# Substitutions in a minibinder against an Aureibaculum STAS/SEC14 domain-containing protein

Target sequence: MEIKFSIEPEFLEVQLNGSFTQDAFVDFLRLLGKKDSENIYIDASKLQNTNLTYQERFDIVNVSLANLNFAAKIAIVWPKRDINHFIIDNMQRHGHAIQIFSEINKAKSWLLKK

Starting binder, 72 residues: QQNPLNAIRASLRAREDMFYMMYMQYQMARAAGQGAQEQALQQQLEELEEELERLEAELEALEEEEEEEQQQ

Modelled complex:
């Protein structure tokens, strides 16, 4: 899995390319938690192997809760066929402003609303 | 007379909540070295994950039917 950060005027942009692996995504979440950005846009629309198990999803929730900044607003674009709301729902239950989308325009529009 | 989509969404949510709690118990049993409990929970989690996959497939199929009907 390849990770590219780009600082844009309105948000931190993240591109995730290649294939999903649990270890690489956990490392990504730890790196992301160190960023001091209020708006984060994650484009995983081209990421492969994105149909996660529920065990992987549970572990991602725990790493995300441990590392992500509560003040950060996060929009993530995920391959449509593999979208599942388990991670997002559990993050939102803990007060995180995070949402998953299948379309780039909807993700950016949501991210930049108050 | 509940909408079938709403019934499946509620069932999926309830099963996801059960998975979250049961997987936490599994990790606690594993950390405590309780091999018999760990093994029993792992089997239950496998069964629950299969049920979750069935509910997801059913939900996806019904959401596709709803989208087709709205595009009349």
């Amino acid at each position: 899995m390849e990770i590219k950060f780009s600082i844009e005027p309105e948000f931190l942009e993240v591109q995730l390319n290649g294939s999903f692996t649990q270890d690489a995504f956990v490392d990504f979440l730890r790196l992301l938690g160190k960023k001091d950005s209020e708006n984060i846009y994650i484009d995983a629309s081209k990421l492969q192997n994105t149909n996660l198990t529920y065990q992987e999803r549970f572990d991602i929730v725990n790493v995300s809760l441990a590392n992500l900044n509560f003040a950060a607003k996060i929009a993530i674009v995920w391959p449509k066929r593999d979208i599942n709301h388990f991670i997002i729902d559990n993050m939102q239950r803990h007060g995180h402003a995070i949402q998953i989308f299948s379309e780039i325009n909807k993700a950016k529009s949501w991210l930049l609303k108050k | 007379q509940q909408n079938p989509l709403n019934a499946i969404r509620a069932s999926l949510r309830a099963r996801e909540d059960m998975f979250y709690m049961m997987y936490m118990q599994y990790q606690m049993a594993r950390a405590a070295g309780q091999g018999a409990q760990e093994q029993a929970l792992q089997q239950q989690l496998e069964e629950l994950e299969e049920e979750l996959e069935r509910l997801e497939a059913e939900l996806e199929a019904l959401e596709e039917e709803e989208e087709e009907e709205q595009q009349q």

The site on this STAS/SEC14 domain-containing protein was mostly helical. Target Tyr54, Phe58, Val61 and Phe86 offered aromatic and nonpolar surface, alongside polar Asn62 and Asn84 and charged Arg57, Asp89 and Arg93. The binder's first helix supplied most of the contacts, while its second lay against target Tyr54.

All structures and binding outcomes here were predicted by a computer model that scored the interface, and none was measured. Each variant was made from the running best and compared with it.

## E56W

Binder Glu56, on helix 2, hydrogen-bonded to target Tyr54 and Asn84 and formed a salt bridge with Arg57. With tryptophan there, the variant ranked lower. The model could not place it reliably, perhaps because a bulky, neutral ring cannot reproduce a carboxylate's polar contacts.

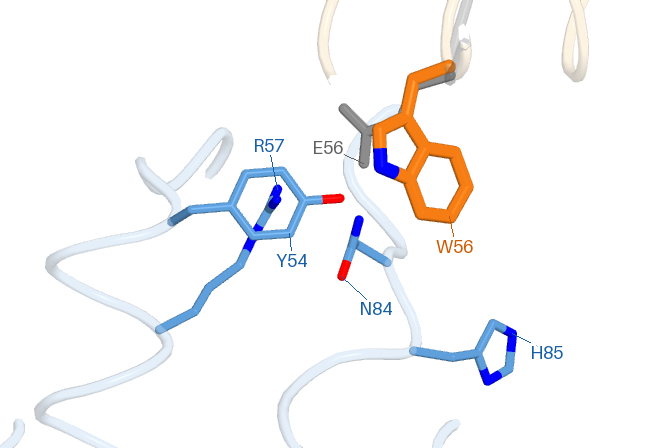
E56W overlaid on the earlier pose, with the old side chain gray, the new one orange, and target Tyr54, Arg57, Asn84 and His85 blue. Dashes in these pictures mark polar contacts in a single prediction; the discussion ignores those that don't recur across predictions.

## L52P

Proline replaced binder Leu52, which rested against target Tyr54. Predicted affinity fell sharply, and no dependable pose emerged. Proline lacks a backbone amide hydrogen, so it probably disrupted helix 2 as well as the packing.

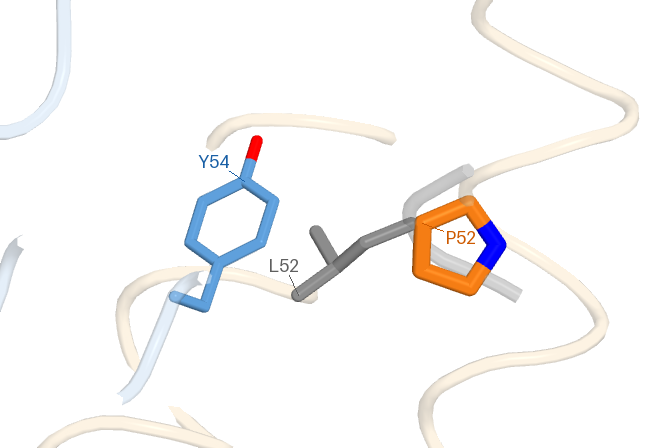
L52P overlaid on the earlier pose, beside target Tyr54.

## E60A

Binder Glu60, on helix 2, had no consistent contact with the target. The alanine variant came out ahead in the prediction and became the running best. Ala60 made no steady contact either, so contacts did not explain the gain, though alanine may have stabilized this glutamate-rich helix.

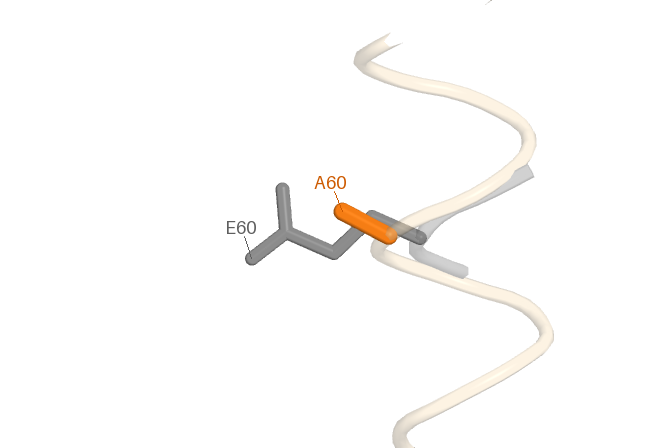
E60A, with no target residue near enough to draw.

## E49N

In the running best, binder Glu49 on helix 2 only grazed target Thr53, Tyr54 and Gln55. Asparagine was computed to be strongly unfavorable. The binder's placement became uncertain, possibly because asparagine is shorter, uncharged and poorly suited to helices.

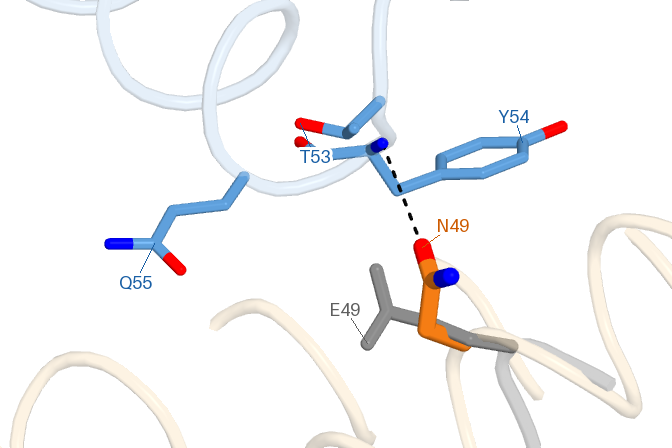
E49N near target Thr53, Tyr54 and Gln55.

## M21S and Q27L

On binder helix 1, Met21 had no regular target partner, while Gln27 brushed target Phe58, Asp59 and Asn62. With serine and leucine in their places, predicted affinity rose, and both were carried forward. Leu27 packed against target Phe58. Matching a nonpolar side chain to that ring plausibly helped, but neither substitution was tested alone.

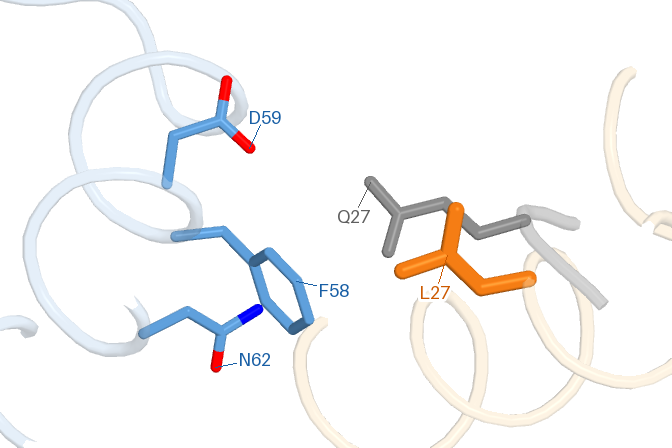
Q27L near target Phe58, Asp59 and Asn62.

## D17E and E49R

This variant lengthened binder Asp17, the helix 1 salt-bridge partner of target Arg93, and reversed the charge of binder Glu49, which skimmed target Tyr54 and its neighbors. It ranked far lower and had no reliable pose. Altered salt-bridge geometry, the loss of Glu49, or both could have been responsible.

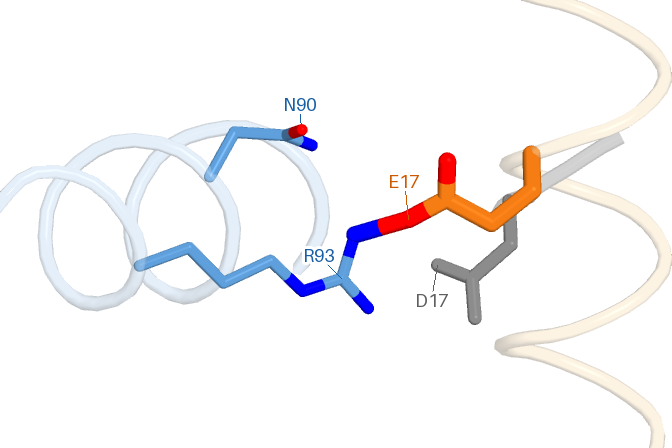
D17E near target Asn90 and Arg93.

## L45M

Binder Leu45, on helix 2, made no lasting target contact. The methionine variant was markedly inferior by the score and could not be placed with confidence. Interface contacts offered no explanation, although leucine might have helped hold the binder's helices together.

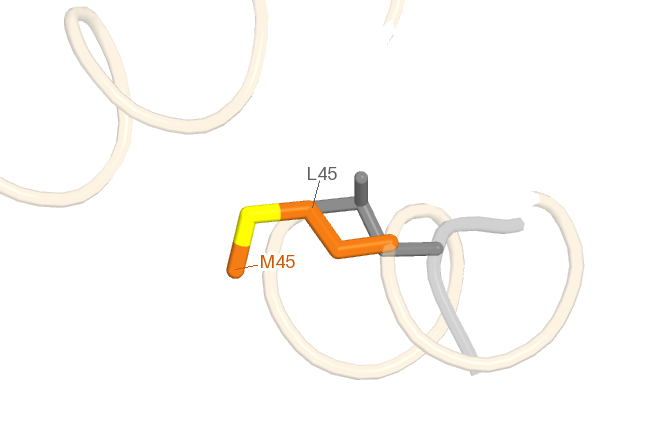
L45M, with no target residue within drawing range.

## L12A and E67V

Binder Leu12, on helix 1, lightly touched target Tyr54, and binder Glu67, on helix 2, formed a salt bridge with target Lys80. Substituting alanine and valine put the variant far behind in the prediction, with its pose unresolved. Losing the charge pair was a plausible cause, but could not be separated from trimming the leucine.

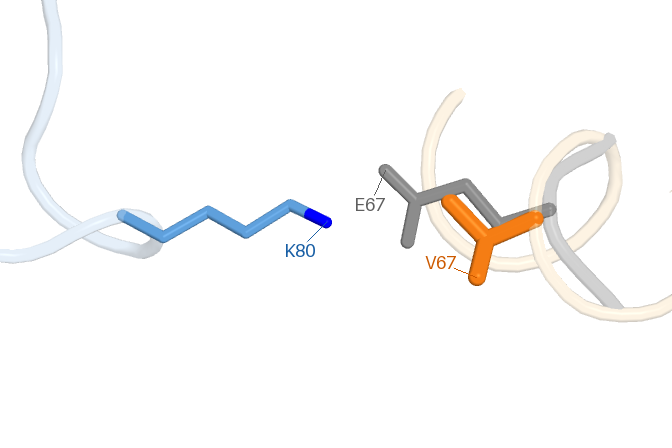
E67V overlaid on the earlier pose, beside target Lys80.

## E56D

Binder Glu56, paired with target Arg57 and hydrogen-bonded to Asn84, was shortened to aspartate. Predicted affinity was essentially unchanged, and the running best kept glutamate. Asp56 retained the hydrogen bond but lost the salt bridge, while binder Glu49 gained a hydrogen bond to the backbone of target Tyr54. The bridge was apparently dispensable or compensated for.

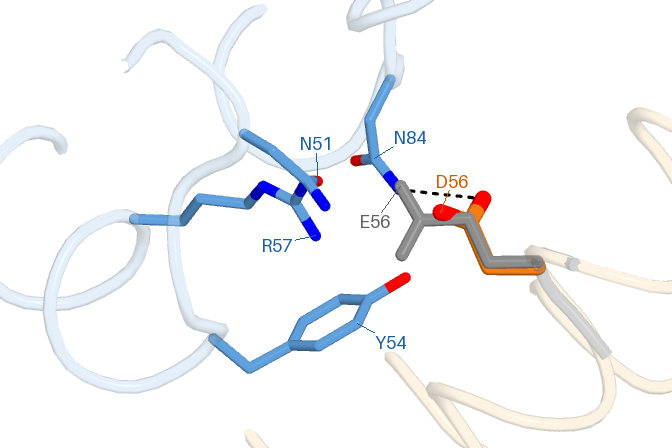
E56D among target Asn51, Tyr54, Arg57 and Asn84.

## E16D

Binder Glu16, on helix 1, hydrogen-bonded to target Tyr54 and Asn84, packed against Tyr54 and Phe86, and sat near the like charge of Asp89. Shortening it to aspartate was computed to be strongly favorable, and this variant became the running best.

The pose shifted. Asp16 lost both hydrogen bonds and lay against target Phe86 and Asp89, so the two acids remained close. Binder Leu12, Arg13 and Asp17 gained packing against target His85, Asp89 and Arg93, respectively, and binder Arg13 moved clear of the positive charge on target Arg93. Binder Phe19 lost its contact with target Gln55, and binder Glu56 its bridge to target Arg57. The shorter side chain probably let helix 1 settle more snugly, outweighing those losses.

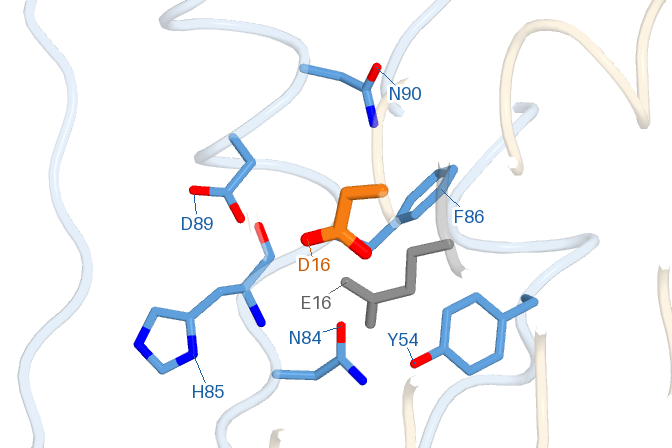
E16D among target Tyr54, Asn84, His85, Phe86, Asp89 and Asn90.

## E56Q

Binder Glu56 now lay against target Asn84 and His85, hydrogen-bonding to the histidine's backbone and side chain. With glutamine, predicted affinity dropped steeply and no trustworthy pose remained. Since aspartate had been tolerated in the earlier pose and tryptophan had not, the carboxylate seemed to matter more than its reach.

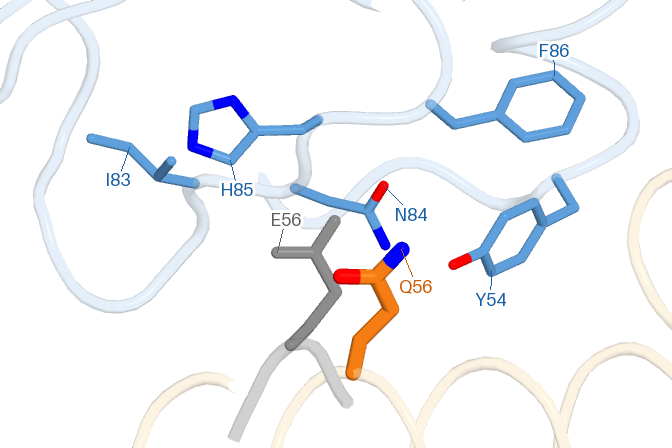
E56Q among target Tyr54, Ile83, Asn84, His85 and Phe86.

## E49N in the Asp16 background

In the shifted pose, binder Glu49 packed against target Tyr54. The asparagine variant ranked far lower, again without a settled placement. The same result in two backgrounds suggested a need for glutamate's length, charge or helical preference.

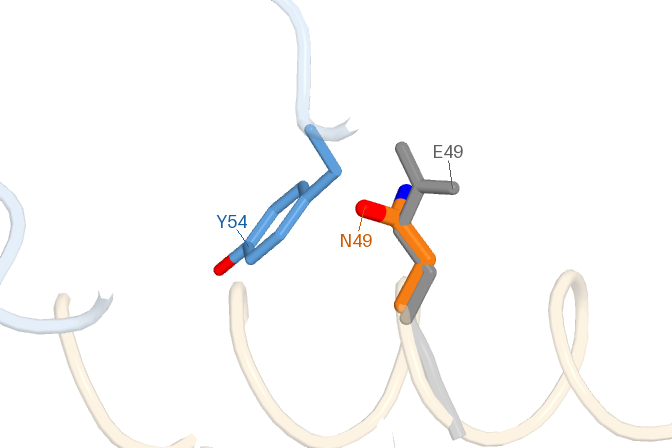
E49N overlaid on the earlier pose, beside target Tyr54.

## Y23G and E53M

Binder Tyr23, on helix 1, leaned on target Gln55 and Phe58, while binder Glu53, on helix 2, just reached target Tyr54. With glycine and methionine substituted, the variant came out far behind in the prediction.

The binder moved, leaving Gly23 scarcely touching target Phe58 and Met53 packed against target Tyr54. Binder Asp16, Glu49 and Glu56 gained hydrogen bonds to that tyrosine, but binder Leu12 and Arg13 lost their packing against target His85 and Asp89. The new bonds apparently could not make up for the lost packing.

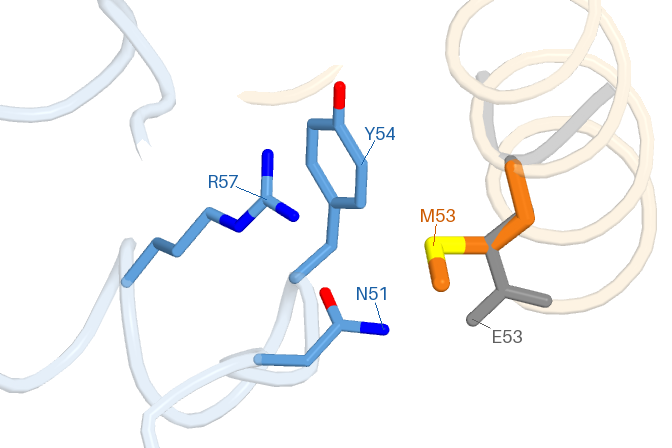
E53M near target Asn51, Tyr54 and Arg57, with the old binder overlaid on the new pose.

## Y23G

Here glycine alone replaced binder Tyr23, removing the ring that covered target Gln55 and Phe58. The variant was greatly inferior by the score and lacked a convincing pose. Y23G was thus damaging by itself, probably because glycine both removes packing surface and loosens a helix.

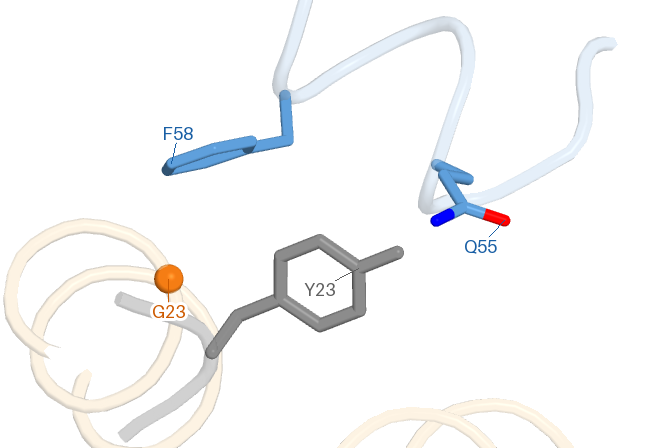
Y23G beside target Gln55 and Phe58.

## M24Q and E53M

Binder Met24, which packed against target Phe58 from helix 1, became glutamine, and binder Glu53, at the fringe of target Tyr54, became methionine. The pair was computed to be highly unfavorable, and the pose was uncertain. A polar amide may have suited the phenylalanine poorly, though this variant could not isolate that effect.

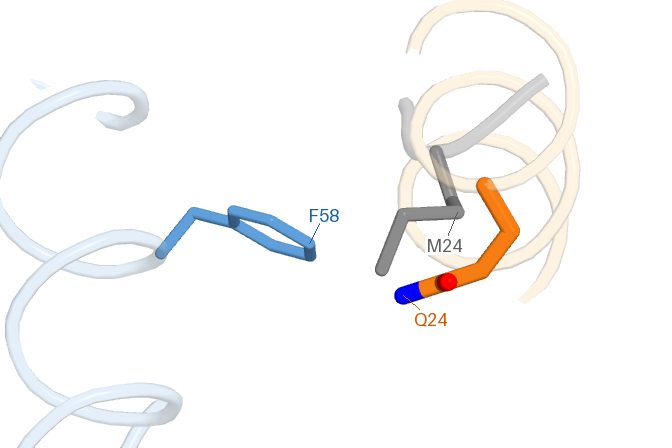
M24Q, from the variant also carrying E53M, beside target Phe58.

## M24Q

Binder Met24, a packing partner of target Phe58, was next changed to glutamine on its own. Predicted affinity fell heavily, with no reliable placement. Because the two side chains are similar in size, the likely cost was the loss of nonpolar character.

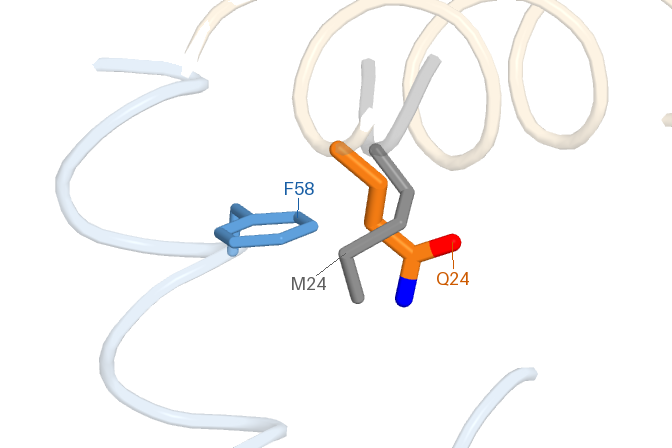
M24Q beside target Phe58.

## M24Q and E58R

The same substitution facing target Phe58 was combined with arginine at binder Glu58, a helix 2 position without steady target contact. The variant ranked far lower and could not be positioned confidently. M24Q could have accounted for this, leaving arginine's own effect unknown.

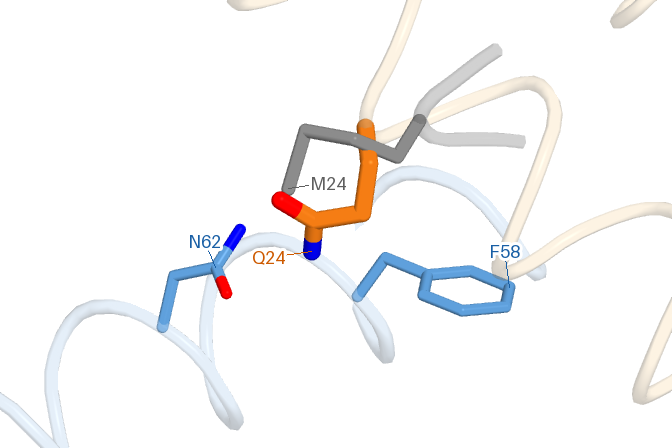
M24Q near target Phe58 and Asn62.

## Y26R and E56Q

Binder Tyr26, on helix 1, had no consistent target partner, whereas binder Glu56 contacted target Asn84 and hydrogen-bonded to His85. With arginine and glutamine, the variant finished far behind in the prediction, and its pose was undetermined. Removing the carboxylate was probably enough, as it had been alone.

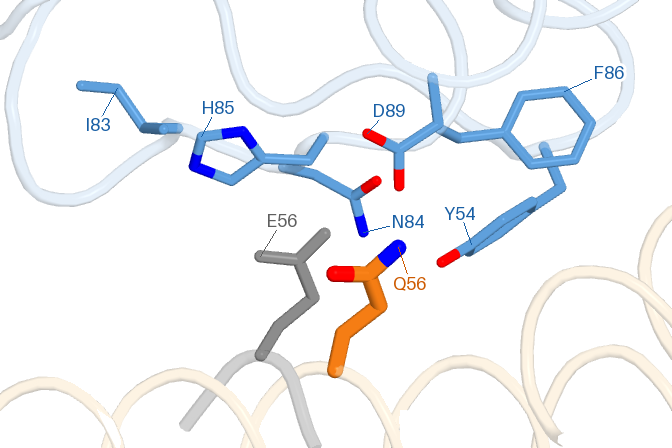
E56Q among target Tyr54, Ile83, Asn84, His85, Phe86 and Asp89.

## The overall best: E16D, M21S, Q27L and E60A

The last running best ranked far higher than the starting design, and its interface was predicted with confidence.

Final sequence: QQNPLNAIRASLRARDDMFYSMYMQYLMARAAGQGAQEQALQQQLEELEEELERLEAELAALEEEEEEEQQQ

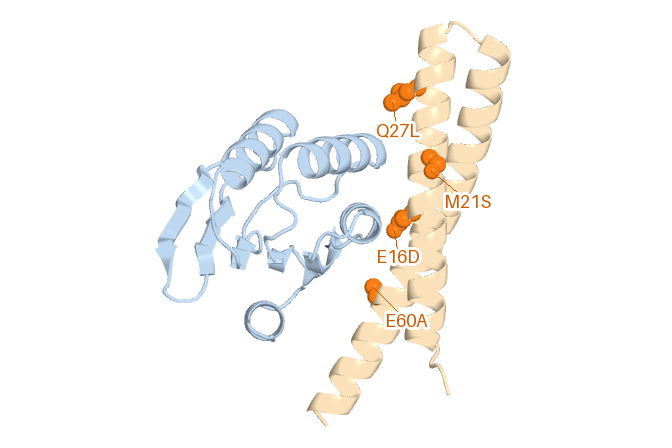
The final complex, with the target pale blue, the binder pale orange, and the side chains changed from the start as orange spheres.

## What this target wants from a binder

The predictions favored aromatic and nonpolar side chains over the target's rings. Binder Tyr20, Tyr23, Met24 and Leu27 gathered around target Phe58, while binder Phe19 and Leu52 met target Tyr54. Binder Tyr20 also reached target Phe86 and hydrogen-bonded to Asn62, although binder positions 19 and 20 were never varied.

Around that core, they favored a short aspartate at binder position 16, with binder Leu12, Arg13 and Asp17 against target His85, Asp89 and Arg93. On helix 2, they preferred glutamate at position 49 beside target Tyr54 and a carboxylate at 56 facing target Asn84 and His85. Binder Glu67 paired with target Lys80 and Lys106, though its contribution was never isolated.

The predictions disfavored glycine at binder position 23, glutamine at 24, proline at 52, and the tested replacements of the acids at 49 and 56 that removed their negative charge. They also counseled care away from the interface, where E60A ranked higher and the seemingly mild L45M far lower.